# An antibody Fv against a Streptomyces DUF7848 protein

A helical tryptophan, set between a lysine and an arginine, marked one side of the site on the target, a DUF7848 domain-containing protein from Streptomyces. Beside it lay strands and loops mixing acidic and hydrophobic residues.

Target sequence: MPARSVWRFVNYTISHVSEAGVTWEIFCATFGCADSHIADRDKKCSEWAMRHTAKTDHELFRRACTDHARVTVSSLPTESPSAMPLDRA

Starting Fv: VH: EVQLQQSGAELVKAGASVKLSCPASGLTFTSPEMHWVKQRPEQGLEWIGRINPRNGNTKFDPKFQGKATITADTSSNTAYLQLSSLTSEDTAVYYCAREKDAGFAYWGQGTTLTVSS VL: DIQMTQSSSSFSVSLGDRVTITCKATEDIFDSLAWYQQKPGSAPRLLISGASTLQTGVPSRFSGSGSGKDYTLSITSLQTEDVATYYCQQTEESPYTFGGGTKLEIK

Predicted structure:
Amino acid sequence: MPARSVWRFVNYTISHVSEAGVTWEIFCATFGCADSHIADRDKKCSEWAMRHTAKTDHELFRRACTDHARVTVSSLPTESPSAMPLDRA
Amino acid sequence: EVQLQQSGAELVKAGASVKLSCPASGLTFTSPEMHWVKQRPEQGLEWIGRINPRNGNTKFDPKFQGKATITADTSSNTAYLQLSSLTSEDTAVYYCAREKDAGFAYWGQGTTLTVSS
Amino acid sequence: DIQMTQSSSSFSVSLGDRVTITCKATEDIFDSLAWYQQKPGSAPRLLISGASTLQTGVPSRFSGSGSGKDYTLSITSLQTEDVATYYCQQTEESPYTFGGGTKLEIK
């Protein structure tokens, strides 16, 4: 006889981690140039890149924008009994 | 807690080399680049250089070129500072730091290096 | 390279004072300036980035201002825990140079 199992619905919420903010980075893509800049706004990085070009004649840059997310898990009953359970303690 | 746990104090003879470590742990909201900063008691803070661990690219203050080497081991999430041909001028506290939003938001506790003659 | 000058190496101050620490760059740094507090035996603590952005957990009595080559850190009501050395740093262009530091001392 198979054992009965008890399961619970698990709700996941994903949200932006506001205390980490958004980080903007820009990297000179010219070979051998290791210069880069980091700022809290895209415009600051773009302006830095233009100043870097004025100084060096380097023209190609790689941009990165980074934020963070938090997943919050709740083991309370779900609003839908058909929700697929992930885990039960 | 502390995300940058630097290696312990070093006492090293002049002329030798030393390699200081900065393992990073825990979740960080920072650029992956690791910076190194020197502090002598009477000279304040001096930026040595940085490494981008993604590609190994480094940048140094010209004053430290030939003196300092910065490396990283991505498998252990650790950056290293190697100082060569040690002299009394190299006696200092050395910090590793990580940048967030154009500021060094996270610092190791510092490693004291003493160079003896 | 961009040099950073803090004109005063120390200030004698009283509790409750408004204190202003200045930092001058040799070139325009376009607000790419950080302020740090350091107490003896401890690593520096970031107070302000981007010339005026107060870091999380830093008391609101600290503020940063300035532009171009000239920047200031202000403390509006000095507390005993504010006795420390303060450094500016430019992050516009490597090498990311620091100012020489300004030490606050209570009268």

Every structure and every effect on binding described here was predicted by computation, and none was measured. Numbering runs sequentially along each chain. Binder residues are labelled VH or VL, and residues with no chain label belong to the target. Each step was compared with the parent, the best design up to that point.

## The heavy-chain loops and CDR-L3

Step 1 made VH T30S and VH E33H. VH Thr30 had no steady contact, and VH Glu33 only grazed the target's Phe27 and Ser36. The pair was expected to help, and it became the parent. VH Ser30 remained free, while VH His33 brushed the same residues plus Ile38. Histidine may have suited this partly hydrophobic patch better than a carboxylate, although the contacts explained little.

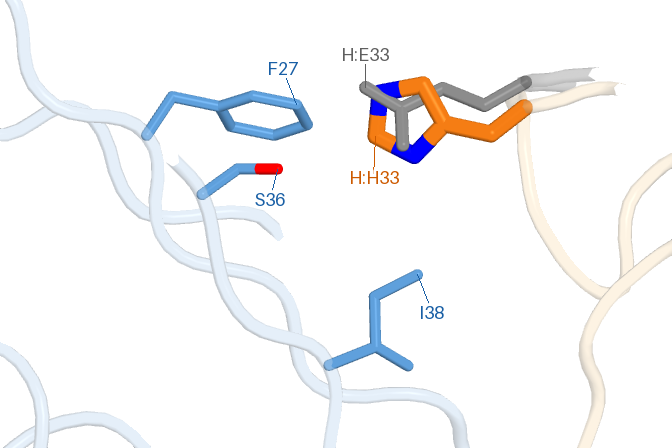
VH E33H beside Phe27, Ser36 and Ile38, with the old side chain gray, the new one orange and target residues blue. Each close-up shows one of several predicted models, with close polar atoms joined by dashes; the description keeps to bonds found in a majority of the models.

Step 2 combined VH S30T and P32S with VL E92M and E93G. VH Ser30 was free and VH Pro32 grazed Glu25. VL Glu92 formed a salt bridge with Arg51 and a backbone hydrogen bond to Trp48, while VL Glu93 paired with Lys55. These changes were expected to hurt badly. No reliable pose emerged, possibly because both acids facing the basic helix were gone.

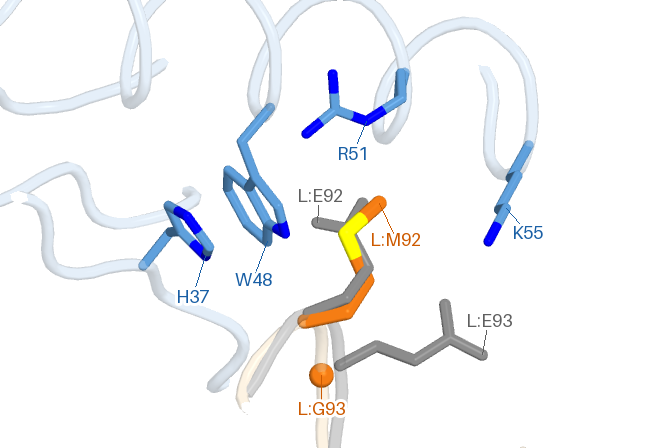
VL E92M and E93G laid onto the parent's pose, near His37, Trp48, Arg51 and Lys55.

In step 3, VH F29N replaced a ring resting on His68, and VL E93Q replaced the acid paired with Lys55. Little difference was expected, so the parent stayed. VH Asn29 made a backbone hydrogen bond to Thr23, and VL Gln93 hydrogen-bonded to Lys55, suggesting that a neutral polar group could serve there.

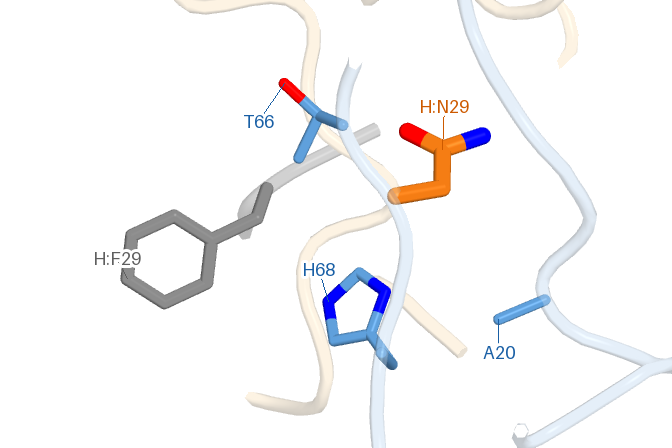
VH F29N with Ala20, Thr66 and His68.

Step 4 tried VH P32L and K100T, where the proline had grazed Glu25 and the lysine had hydrogen-bonded to the Glu19 backbone. This was expected to hurt. VH Leu32 found no steady partner, and VH Thr100 only brushed Ile38. VH Asp101 gained packing on Ala39, but VH Phe29 left His68, and the losses probably outweighed the gain.

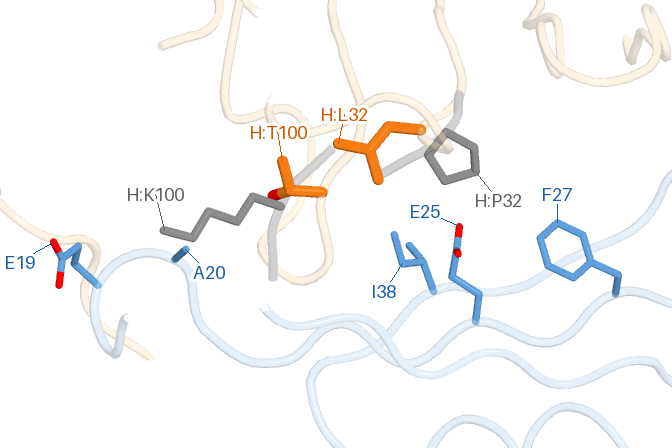
VH K100T and P32L with Glu19, Ala20, Glu25, Phe27 and Ile38.

## CDR-L1 and the surrounding loops

Step 5 brought VH S30I and R50D together with VL S32D and Y96L. VH Ser30 was free, and VH Arg50 hydrogen-bonded to Ser36 and the Ala34 backbone. VL Ser32 and VL Tyr96 lightly touched His37 and Ser36, respectively. The set was expected neither to help nor to hurt, and was dropped.

VL Asp32 engaged His37 and formed salt bridges with Lys44 and Arg51, while VH Ile30 grazed His68. However, VH Asp50 and VL Leu96 had no steady contacts, and VH Lys59 lost its bridge to Asp35. Gains at the helix may have cancelled losses at the loop.

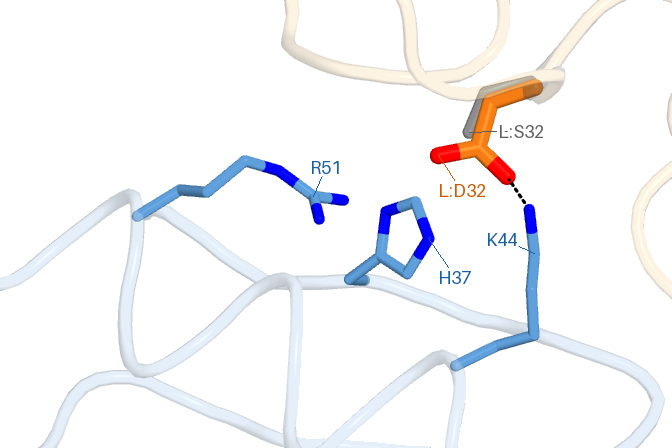
VL S32D with His37, Lys44 and Arg51.

Step 6 paired VH P32Y, at the proline next to Glu25, with VL F30Q, at the ring lying against Arg51. It was expected to hurt severely. The complex could not be modelled with confidence. Crowding by the tyrosine and loss of the ring against arginine were both plausible causes.

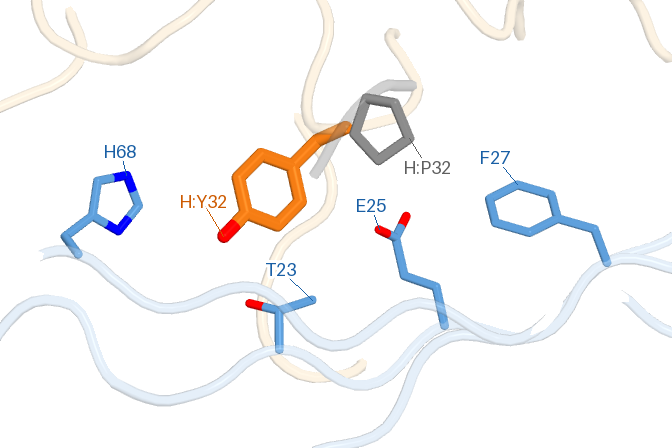
VH P32Y laid onto the parent's pose, near Thr23, Glu25, Phe27 and His68.

Step 7 made VH K59R and A102I with VL F30W and T53W. VH Lys59 had packed against Ala34 and paired with Asp35, and VL Phe30 had rested on Arg51. VH Ala102 had skimmed Ile38 and Ala39, as VL Thr53 had Asp40. The combination was expected to hurt greatly and gave no dependable pose. Every replacement was larger, so accumulated bulk may have spoiled the fit.

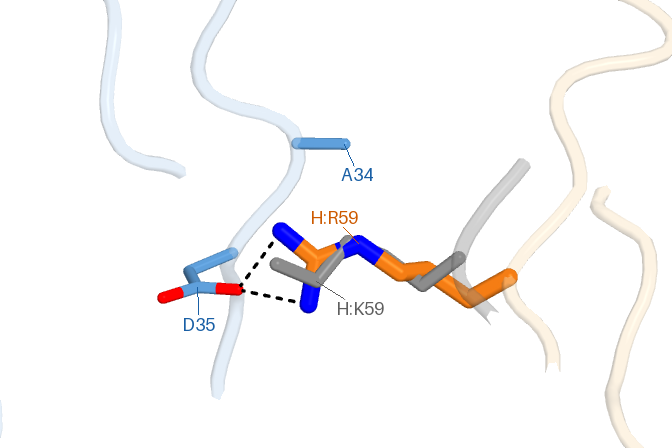
VH K59R with Ala34 and Asp35.

## CDR-L3, CDR-H2 and the edges of the site

Step 8 introduced VH D101F with VL F30Y, E93N and S94Y. VH Asp101 had grazed Asp40, and VL Ser94 had grazed Asp35. VL Phe30 lay on Arg51, and VL Glu93 paired with Lys55. Together the changes were expected to help, and all were carried forward.

VH Phe101 packed against Ala20, Gly21 and Val22. VL Tyr30 stayed on Arg51, and VL Asn93 hydrogen-bonded to Trp48. VL Tyr94 rested on Asp35 and bonded to Ser36, which VH Arg50 released, while the VL Glu92 backbone gained a bond to His37. Rings filling loosely occupied spots offered a likely explanation, though no change was isolated.

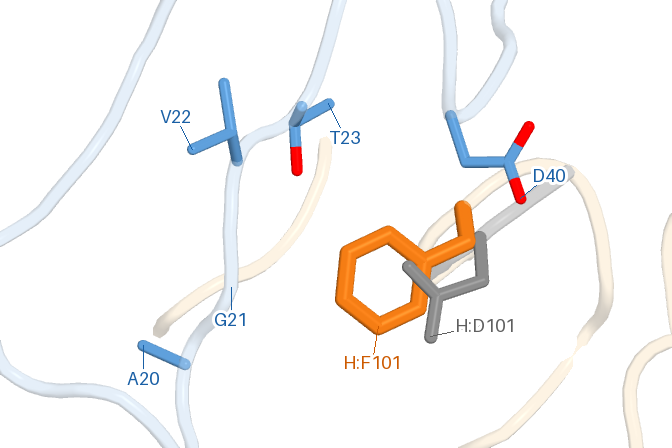
VH D101F with Ala20, Gly21, Val22, Thr23 and Asp40.

In step 9, VL Y30S and Y94N replaced the ring on Arg51 and the ring at Asp35 and Ser36. This was expected to hurt badly. No trustworthy pose remained, suggesting that small polar groups could not replace the packing of one or both tyrosines.

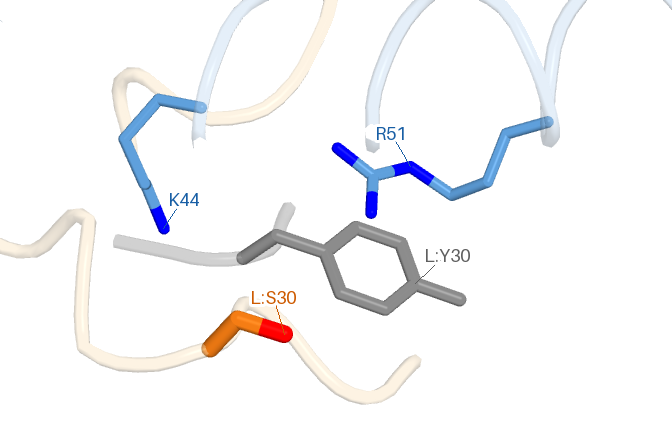
VL Y30S with Lys44 and Arg51.

Step 10 tested VH R50M and VL E92W. The arginine had bonded to the Ala34 backbone. The glutamate had paired with Arg51 while its backbone bonded to His37 and Trp48. The two changes were expected to hurt greatly. VL Trp92 kept the backbone bonds and packed against His37, Trp48 and Arg51, but the salt bridge was gone. VH Met50 had no steady contact, and VL Tyr94 lost Asp35 and Ser36. Extra packing apparently did not repay these losses.

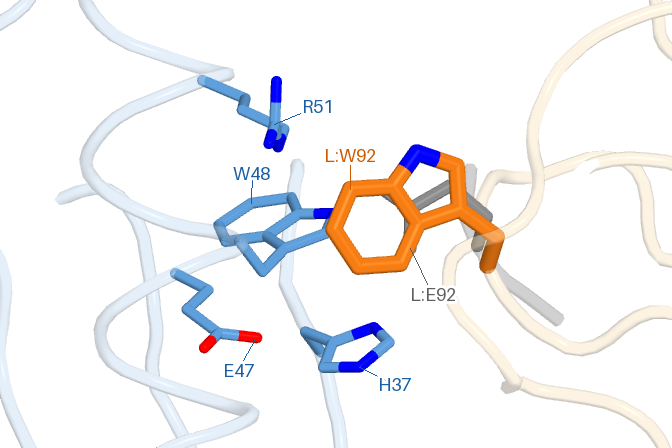
VL E92W with His37, Glu47, Trp48 and Arg51.

Step 11 made VH R54D, at an arginine close to the like-charged Arg62, and VH N57H, at a light contact with Ala34. No real change was expected, and the parent stood. VH Asp54 found no partner, VH His57 still grazed Ala34, and VH Lys100 lost its bond to Glu19. Relieving the repulsion seemed to be worth little.

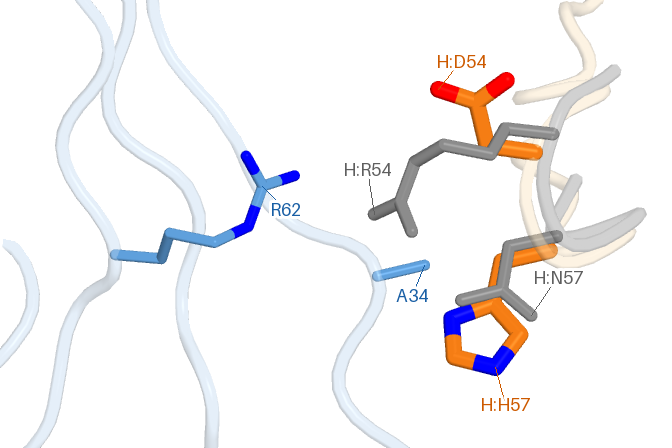
VH N57H and R54D with Ala34 and Arg62.

Step 12, VL N93G and Y94G, replaced the asparagine bonded to Trp48 and the tyrosine at Asp35 and Ser36. It was expected to hurt. Neither glycine held a contact, and VH Lys59 lost its packing on Ala34 and Asp35, although VH Arg50 regained Ser36. Missing side chains and a floppier loop could both have contributed.

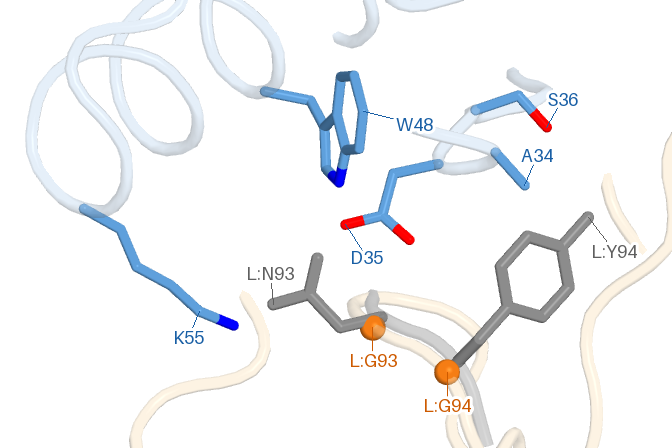
VL N93G and Y94G with Ala34, Asp35, Ser36, Trp48 and Lys55.

## CDR-H1 near Glu25

Step 13 combined VH S31E, at the serine hydrogen-bonded to Glu25, with VH R54Q, near Arg62. The expected effect was neutral, so neither was kept. VH Glu31 only brushed His68, VH Gln54 was free, and VH Lys100 traded its bond to Glu19 for one to Thr23. The serine's bond appeared dispensable in this setting.

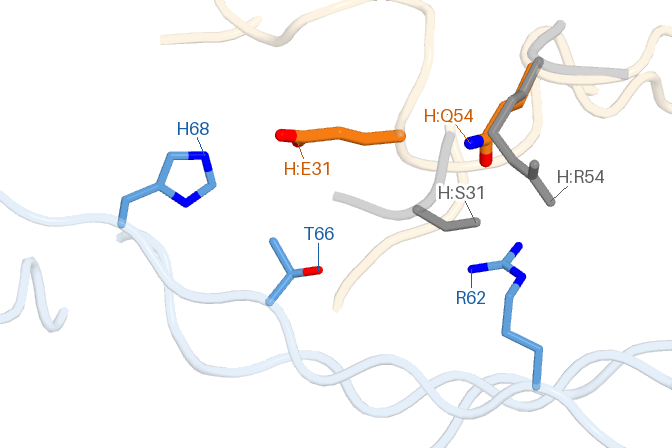
VH S31E and R54Q with Arg62, Thr66 and His68, the parent laid onto the new pose.

In step 14, VH S31A altered that same serine, and VL E92W again replaced the partner of Arg51. The pair was expected to hurt severely. VH Ala31 merely grazed Glu25, VL Trp92 packed as before, and VL Tyr94 came off Asp35. A second large setback with this tryptophan, now with VH Arg50 intact, pointed toward the lost salt bridge or the added bulk.

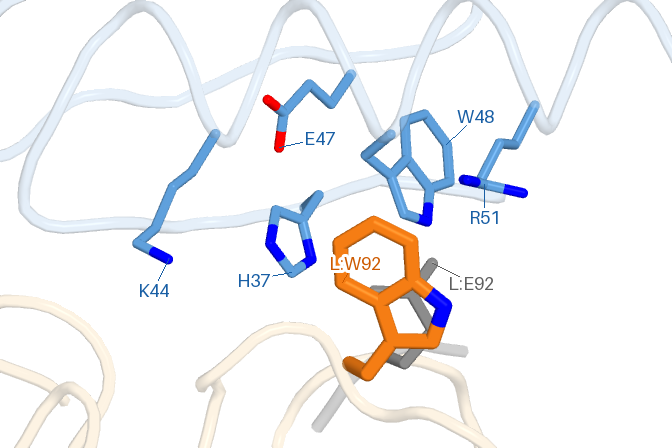
VL E92W with His37, Lys44, Glu47, Trp48 and Arg51.

Step 15 made VH S31A, R50M and A102L with VL Y30W. The old residues had contacted Glu25, the Ala34 backbone, Ile38 and Arg51, respectively. This set was expected to hurt. VH Leu102 packed against His37 and Ile38, and VL Trp30 stayed on Arg51, but VH Ala31 and VH Met50 lacked partners, and VL Asp31 lost its salt bridge with Lys44. These polar losses may have outweighed gains such as a bridge from VH Arg54 to Glu25.

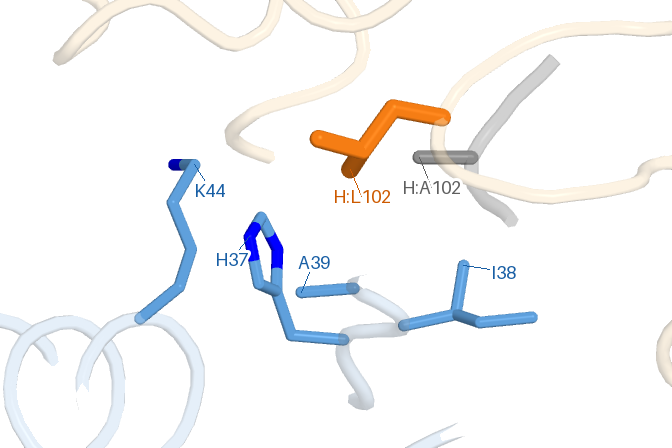
VH A102L with His37, Ile38, Ala39 and Lys44.

## Around Ile38 and Asp40

Step 16 made VH P53L, at a position with no steady contact, and VH E99P, at an acid packed against Ile38. The changes were expected to help and entered the parent. VH Leu53 remained free, and VH Pro99 kept Ile38. CDR-H1 gave up contacts with His68 and Ala20, as VH Ser30 settled on Thr66 and VH Pro32 and VH His33 on Phe27. Proline plausibly suited the hydrophobic Ile38 better than an acid did, and either change could have reshaped the loops.

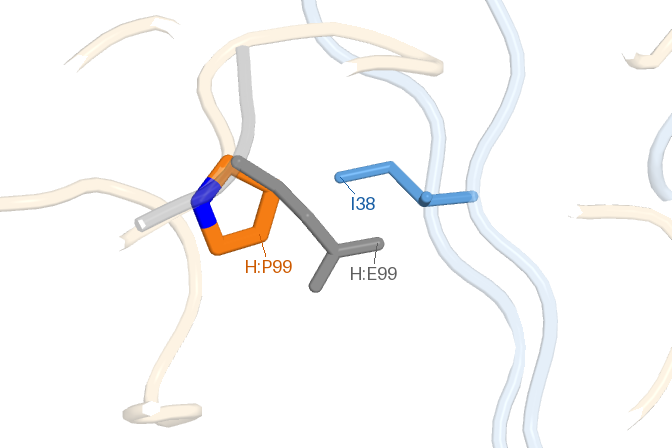
VH E99P with Ile38.

Step 17 tried VL G50H and Y96H. The glycine had grazed Asp40, and the tyrosine had skimmed Ser36, His37 and Ile38. Binding was expected to stay about level, so the parent remained. VL His50 packed on Ala39 and Asp40 and bonded to the latter's backbone, while VL His96 had no steady contact. VH Ala102 and VL Ser49 lost their bonds to Asp40, which suggested an even trade.

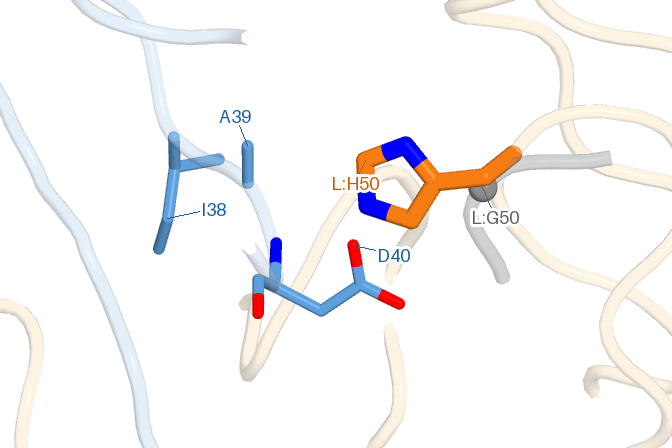
VL G50H with Ile38, Ala39 and Asp40.

## The whole interface

The best design came from step 16 and carried VH T30S, E33H, P53L, E99P and D101F with VL F30Y, E93N and S94Y. It was expected to bind far better than the starting Fv, although its interface was modelled with only moderate confidence.

Final Fv: VH: EVQLQQSGAELVKAGASVKLSCPASGLTFSSPHMHWVKQRPEQGLEWIGRINLRNGNTKFDPKFQGKATITADTSSNTAYLQLSSLTSEDTAVYYCARPKFAGFAYWGQGTTLTVSS VL: DIQMTQSSSSFSVSLGDRVTITCKATEDIYDSLAWYQQKPGSAPRLLISGASTLQTGVPSRFSGSGSGKDYTLSITSLQTEDVATYYCQQTENYPYTFGGGTKLEIK

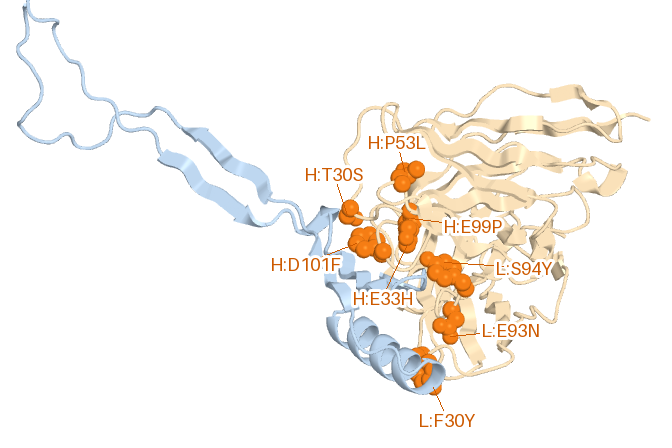
The final complex, with the target pale blue, the binder pale orange and side chains differing from the start as orange spheres.

At the basic helix, the predictions favored VL Glu92 paired with Arg51, phenylalanine or tyrosine at VL 30, and VL Asp31 beside Lys44. VL 93 accepted a neutral amide. Around Ala34 to Ser36, they favored VL Tyr94, VH Arg50 and VH Lys59. The hydrophobic patches suited rings: VH Phe101 on Gly21 and Val22, VH Pro99 on Ile38, and VH Pro32 and VH His33 on Phe27.

The predictions argued against a hydrophobic residue at VL 92, small or nonaromatic residues at VL 30 and VL 94, replacing VH Pro32, and enlarging several contact residues without room for them. Because changes always came in groups, each of these preferences remained an inference.